The target was the ribonuclease VapC from an Actinomycetes bacterium.

Target sequence: MKGLVLDASLALEWFSDAASPASLAKRALLDEHVVLVPHLWRFEVMNAVTVWLRRGAVTQAHASWLLTELLSLPFAVVEEGDPEAILGLAHEHRLTACDAAYLHVAMMSGEPLATLDRALHKAAIAVGVTCL

Starting nanobody, numbered sequentially: QVQLQESGGGLVQAGGSLRLSCAASGTTIRYLVMGWYRQAPGKEREFVAAIGWLGAANYADSVKGRFTISRDNAKNTVYLQMNSLKPEDTAVYYCAVGDTSWLPLRGPDYWGQGTQVTVSS

Backbone model:
Amino acid sequence: MKGLVLDASLALEWFSDAASPASLAKRALLDEHVVLVPHLWRFEVMNAVTVWLRRGAVTQAHASWLLTELLSLPFAVVEEGDPEAILGLAHEHRLTACDAAYLHVAMMSGEPLATLDRALHKAAIAVGVTCL
Amino acid sequence: QVQLQESGGGLVQAGGSLRLSCAASGTTIRYLVMGWYRQAPGKEREFVAAIGWLGAANYADSVKGRFTISRDNAKNTVYLQMNSLKPEDTAVYYCAVGDTSWLPLRGPDYWGQGTQVTVSS
């Protein structure tokens, strides 16, 4: 089965109240790929659920359920690699360090990247990473 | 379009068990949130249970420990195992589906026709 690096914002959108048809269609990628994510994925999940709670969008019981579902996604957590390389990617392509970590995992693994974020997509193309 | 068909309802004595089934057609349930709701005579429809597409379950407090929701994606079917039934569980039970895990808060996108469960004292 082929590998794929999945942008956190795409996976988080699947569980949001405003998920787009385009993002939902990309769930099918899980059937054909082993999904790789950096360790920061868990914190991105916790942060997203915290934001939803703070805004009053979900109850605590609903938040706990969403957290369980998100952390049950069949993602393989991998090492992000060299912090200096990630810093260089973030600076050169005007990405956050978090987004650059996903891009760096794609570069090291040689796997494509799935994202709907235009800046991350553009950066991926510039460094020769295939986007799905 | 999406169609949901419940089965397994009926008359049962208090303390008994029933298993409801909901077969979906017109789409795969692989990525869908599935749920059960119920409506007792003279009451509003209320949430009973939901199961996310990755298998985590969420239950109304009134049924926790007695009811179990499960899914079988290969059969495109969701189940509700109801144990230790009480007369207050008497209601029409509806299968429900939505695209997101917001189903318990926002309500489902599609409903089944319902199946009657009657628990005699």
């Amino acid at each position: 089965m082929k590998g794929l690096v999945l942008d956190a914002s795409l996976a988080l959108e699947w569980f949001s109240d405003a998920a787009s048809p385009a993002s939902l269609a990309k769930r099918a990628l899980l059937d054909e790929h082993v999904v790789l994510v950096p360790h920061l994925w868990r914190f991105e999940v916790m942060n997203a659920v915290t934001v939803w709670l703070r805004r009053g969008a979900v109850t605590q019981a609903h938040a706990s359920w969403l957290l369980t579902e998100l952390l049950s996604l069949p993602f393989a957590v991998v090492e992000e690699g060299d912090p200096e390389a990630i810093l260089g990617l973030a600076h050169e392509h005007r990405l956050t360090a978090c987004d650059a970590a996903y891009l760096h995992v794609a570069m090291m693994s040689g796997e494509p990247l799935a994202t709907l974020d235009r800046a991350l997509h553009k950066a991926a193309i510039a460094v020769g990473v295939t986007c799905l | 379009q999406v169609q949901l068909q419940e089965s397994g309802g009926g008359l049962v004595q208090a303390g008994g068990s029933l298993r409801l089934s909901c077969a979906a057609s017109g789409t795969t349930i692989r990525y869908l949130v599935m749920g059960w709701y119920r409506q007792a005579p003279g009451k509003e429809r209320e949430f009973v249970a939901a199961i996310g597409w990755l298998g985590a379950a969420n239950y109304a407090d009134s049924v926790k420990g007695r009811f179990t929701i499960s899914r079988d994606n290969a059969k495109n079917t969701v189940y509700l195992q109801m144990n230790s039934l009480k007369p207050e569980d008497t209601a029409v039970y509806y299968c429900a589906v939505g695209d997101t895990s917001w189903l318990p808060l926002r309500g489902p996108d599609y409903w089944g026709q319902g199946t009657q469960v009657t628990v005699s004292s």

Nothing was measured in the lab: every structure and every effect described here was computed.

Relative to the starting design, our first baseline, Y31L+L105Y made the predicted interaction much weaker. In CDR1, the binder's Y31 had rested on the target's R27 and A28 and hydrogen-bonded to R27 and D31. In CDR3, L105 had leaned on the target's V58 and H62. The variant could not be placed reliably, so the damage could not be traced to either substitution.

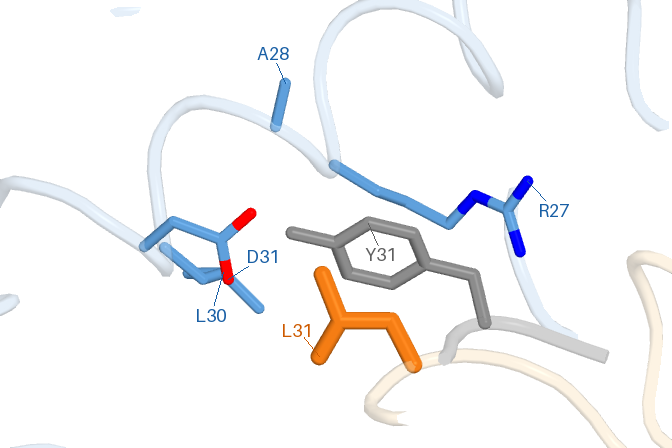
Y31L beside target residues R27, A28, L30 and D31, with the old side chain in gray, the new one in orange and the target in blue. The close-ups each come from a single predicted structure, whose polar contacts are dashed; only those that persist from model to model count as bonds in the text.

Our model suggested that L54G+D99R hindered recognition of the target. In CDR2, G54 kept the backbone hydrogen bond to the target's E69 but lost leucine's packing against E69, S72 and L73. Binder position 99 only grazed the target as either aspartate or arginine, making the missing leucine side chain the likelier cause.

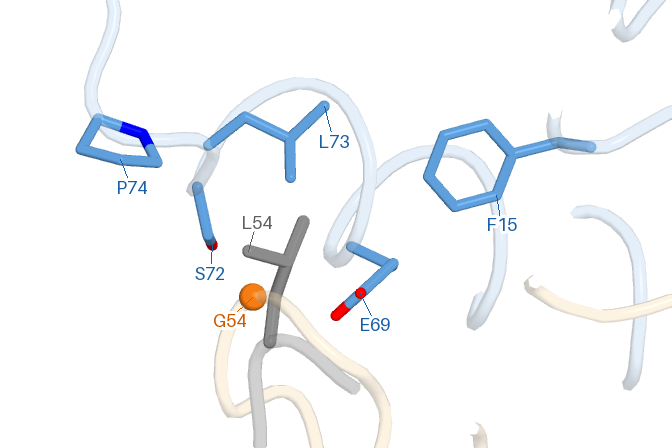
L54G with target residues F15, E69, S72, L73 and P74.

Here Y31W+L105N lowered predicted binding. The nanobody shifted, and W31 settled on the target's L30 and P74 without the tyrosine's hydrogen bonds, while N105 merely brushed the target's D17. Despite some new contacts elsewhere, the salt bridge from binder R30 to target D31 was gone. The starting design remained the baseline.

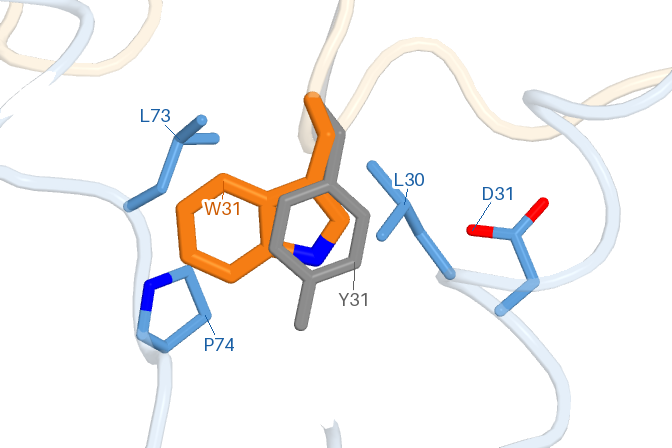
Y31W with target residues L30, D31, L73 and P74, the old binder laid onto the new pose.

The binder was next altered by G52H+P104W, and its modelled grip loosened sharply. Its G52 had sat just at the edge of the target's W65 and E69, and its P104 had lain against W65. No convincing complex emerged. Both replacements were much larger, so crowding around W65 was a plausible explanation.

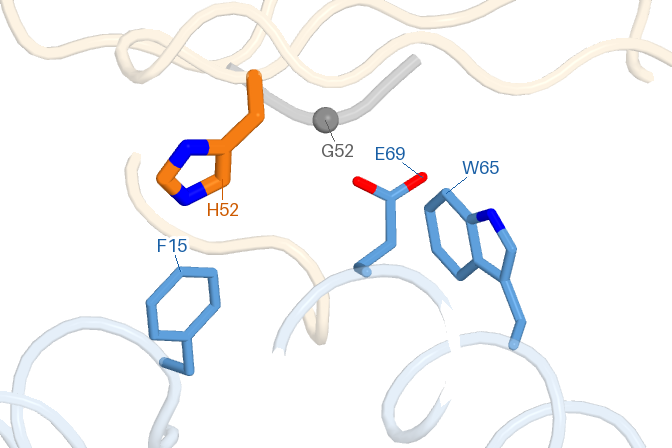
G52H with target residues F15, W65 and E69.

Versus the baseline, L54A+W102F was predicted to be a far weaker binder. Alanine shortened the side chain that had reached the target's S72 and L73. In CDR3, W102 had hydrogen-bonded to the backbone of target F15 and covered S16, D17, A57, V58 and H62, and phenylalanine has no ring nitrogen to donate such a bond. Without a trustworthy pose, the two effects could not be separated.

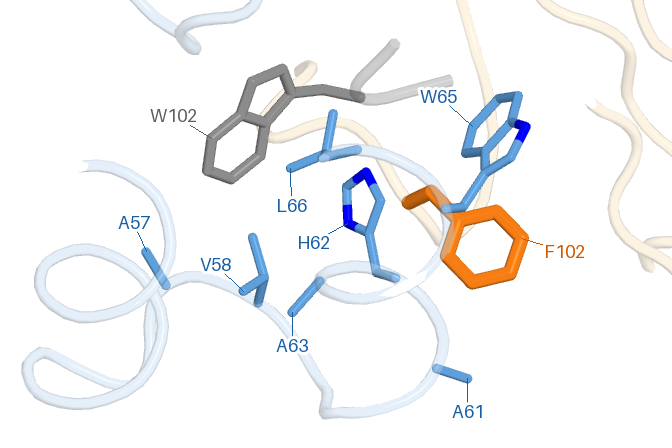
W102F with target residues A57, V58, A61, H62, A63, W65 and L66, the variant laid onto the earlier design's pose.

Relative to the baseline, L54I+S101M made the computed interaction stronger. I54 reproduced leucine's contacts. M101 kept serine's backbone hydrogen bond to target H62 and its contact with W65, and also reached F15, L66 and E69. A long, flexible, nonpolar side chain suits such a largely hydrophobic patch, which probably explained the gain, although the binder's W53 and R106 each lost some packing. This variant became the baseline.

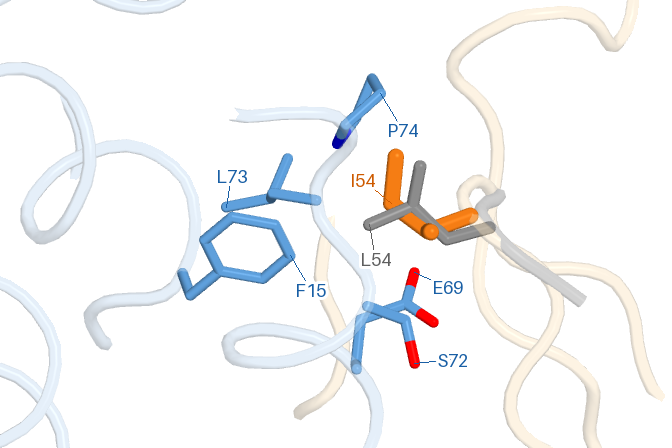
L54I with target residues F15, E69, S72, L73 and P74.

Our model suggested that W53Q+G55Y severely hindered recognition. The binder's W53 had nestled among the target's W14, F15, R27 and L30, and both it and G55 had hydrogen-bonded to E69 through their backbones. The variant had no dependable pose. Glutamine may have filled that site poorly, or tyrosine may have distorted a turn that relied on glycine's flexibility.

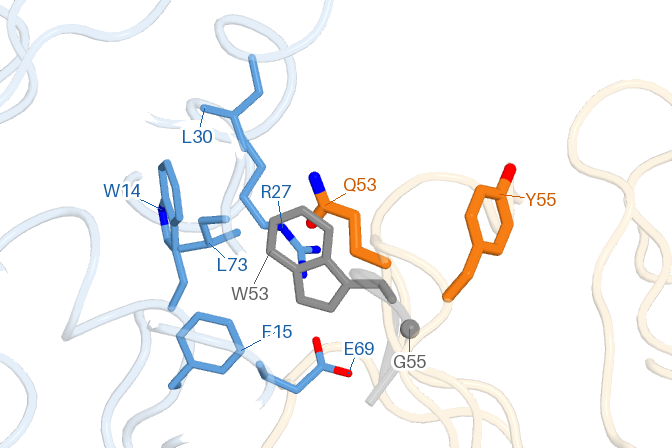
W53Q+G55Y with target residues W14, F15, R27, L30, E69 and L73.

Here Y31F+P104A kept predicted binding about steady. F31 lost the hydrogen bond to target D31 but retained its packing and backbone bond with R27, suggesting that the hydroxyl was dispensable. A104 touched the target's V58 and H62 instead of W65, while neighboring CDR3 residues gained some contacts and lost others. Neither substitution was carried forward.

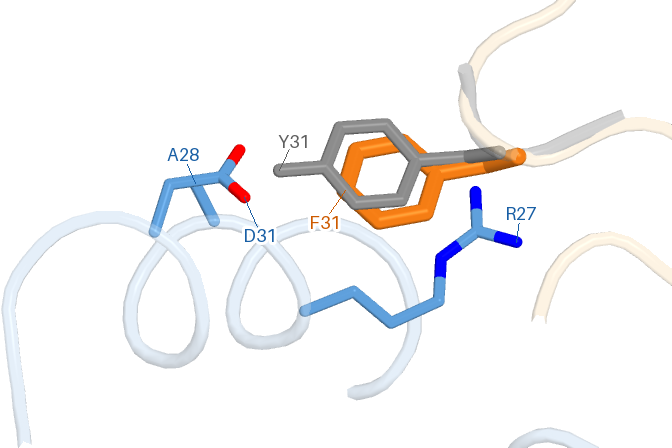
Y31F with target residues R27, A28 and D31.

The binder was then altered by I54K+A57N, which greatly loosened its predicted grip. Lysine brought a charge to the spot where isoleucine had packed on the target's E69, S72 and L73. The binder's A57 had hardly contacted target W65. With no reliable complex to inspect, disruption of the nonpolar packing at 54 was only a reasonable guess.

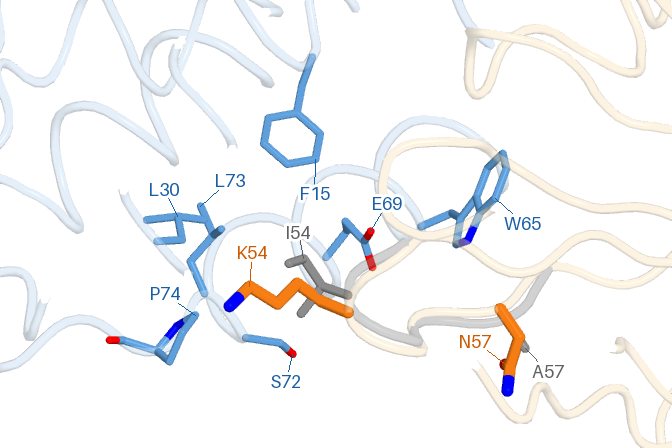
I54K+A57N with target residues F15, L30, W65, E69, S72, L73 and P74, the variant laid onto the earlier design's pose.

Versus the baseline, N58Y+W102F was predicted to be about an equally good binder. In CDR2, Y58 spread over the target's A61, H62 and W65, where asparagine had touched only W65. F102 lost the hydrogen bond to target F15 but kept the packing and added target W52. A gain and a loss may have cancelled. Phenylalanine was at least tolerable in this setting, hinting that L54A had contributed to the earlier collapse. The baseline was unchanged.

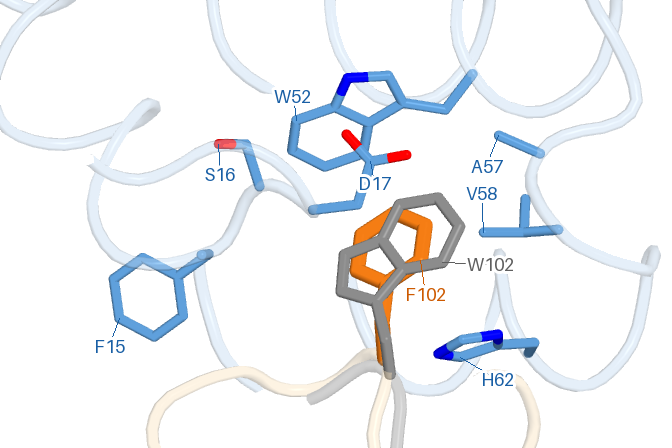
W102F with target residues F15, S16, D17, W52, A57, V58 and H62.

Relative to the baseline, I54F+P104N made the modelled interaction weaker. F54 reached the target's L30 and P74 but left S72, and the binder's W53 lost its own contact with L30, as though the two rings competed for space. N104 only skimmed the target's H62 and W65. Either substitution could have been responsible.

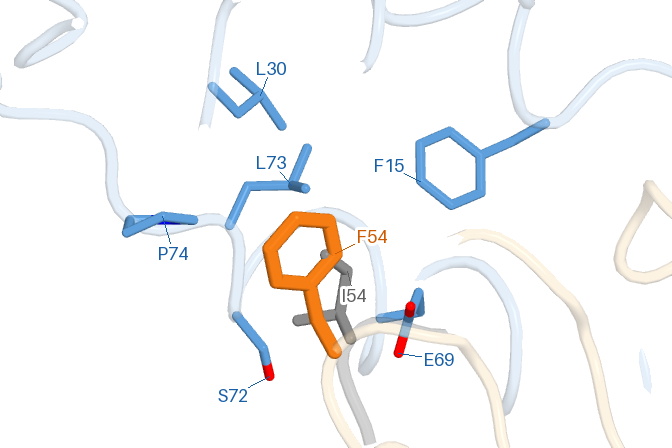
I54F with target residues F15, L30, E69, S72, L73 and P74.

Our model suggested that G52E+N58R strongly hindered recognition, and it found no credible pose. Both binder positions had bordered the target's W65. Glutamate may have crowded the space left by glycine and repelled the target's nearby E69, though arginine's part remained unknown.

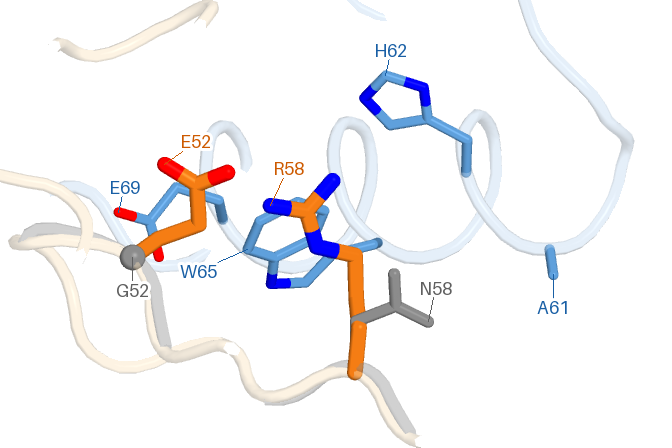
G52E+N58R with target residues A61, H62, W65 and E69, the variant laid onto the earlier design's pose.

Here I54L+N58Y raised predicted binding. The restored leucine made the same contacts as isoleucine, and Y58 again laid its broad ring across the target's A61, H62 and W65. The binder's Y31 regained contacts with target R27 and A28, as did W53 with L73. Tyrosine's wider coverage probably helped, but the return to leucine may also have settled its neighbors. This variant became the baseline.

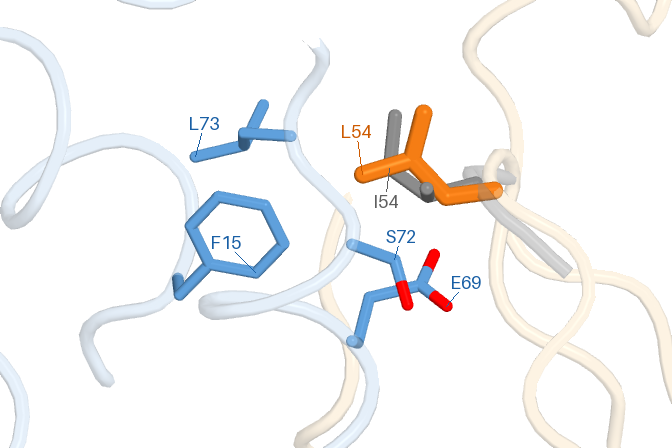
I54L with target residues F15, E69, S72 and L73.

The binder was altered by W53Y+W102K, and its computed grip became far looser. W53 had filled the site formed by the target's W14, F15, R27, L30 and L73, while W102 had spanned the stretch from F15 to D17 and the surface around V58. The variant could not be positioned with confidence. A smaller ring and a charged chain probably could not replace that much packing.

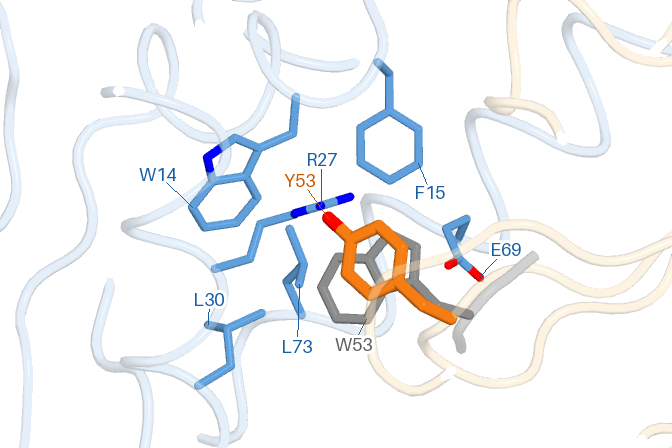
W53Y with target residues W14, F15, R27, L30, E69 and L73.

Versus the baseline, L54K+A57I was predicted to be a much weaker binder, again without a reliable pose. The binder's A57 had been marginal to the interface, whereas L54 had packed on the target's E69, S72 and L73. Lysine at 54 had now fared badly with two different partners, which pointed to it despite the nearby acidic E69. Both partners replaced A57, however, so a need for alanine there could not be excluded.

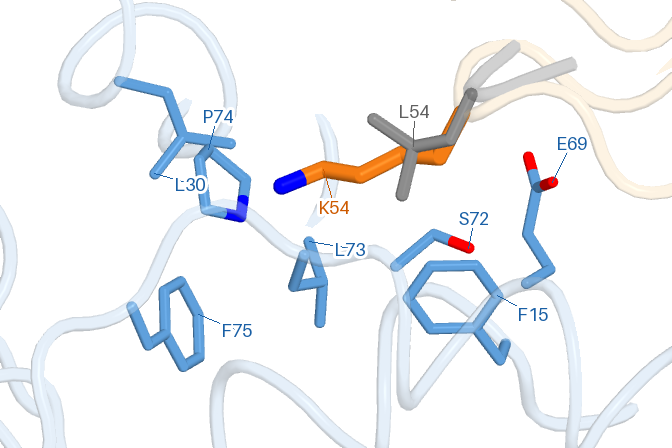
L54K with target residues F15, L30, E69, S72, L73, P74 and F75, the variant laid onto the earlier design's pose.

The best design overall was the I54L+N58Y variant, which differed from the start only by N58Y+S101M. It had a confidently modelled interface and was predicted to bind far better than the starting nanobody.

Final sequence: QVQLQESGGGLVQAGGSLRLSCAASGTTIRYLVMGWYRQAPGKEREFVAAIGWLGAAYYADSVKGRFTISRDNAKNTVYLQMNSLKPEDTAVYYCAVGDTMWLPLRGPDYWGQGTQVTVSS

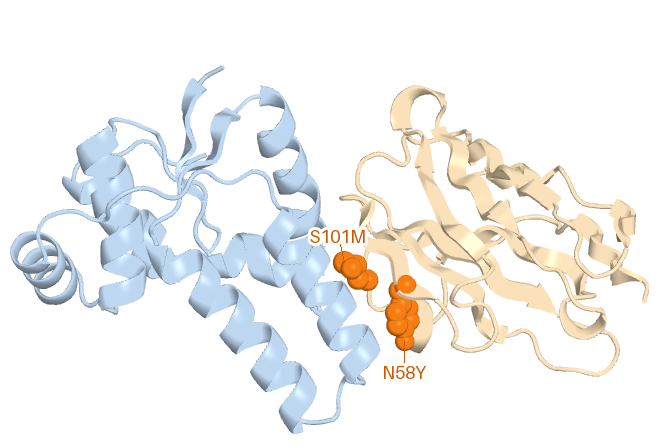
The final complex, with the target in pale blue, the binder in pale orange and the side chains that differ from the start as orange spheres.

The predictions favored a binder that surrounded the target's W65 with nonpolar and aromatic side chains, supplied here by V33, A50, Y58, M101 and P104. They also favored tryptophan at binder position 53 against the target's W14 and F15, leucine or isoleucine at 54 against L73, and an aromatic ring at 102 near V58 and H62. Tyrosine or phenylalanine suited position 31, beside target R27. Backbone hydrogen bonds from binder residues 53 to 56 held the target's E69, while the binder's R30 and R106 formed salt bridges with D31 and D17.

Because substitutions always came in pairs, the things to avoid were less certain. The predictions went against variants that replaced the binder's W53, filled in G52 or G55, or put a tiny, charged or aromatic residue at 54. The same held for lysine at 102, leucine or tryptophan at 31, tryptophan or asparagine at 104, and changes to A57 or L105. What they favored was keeping the CDR2 backbone against the target's E69 while extending the packing around W65.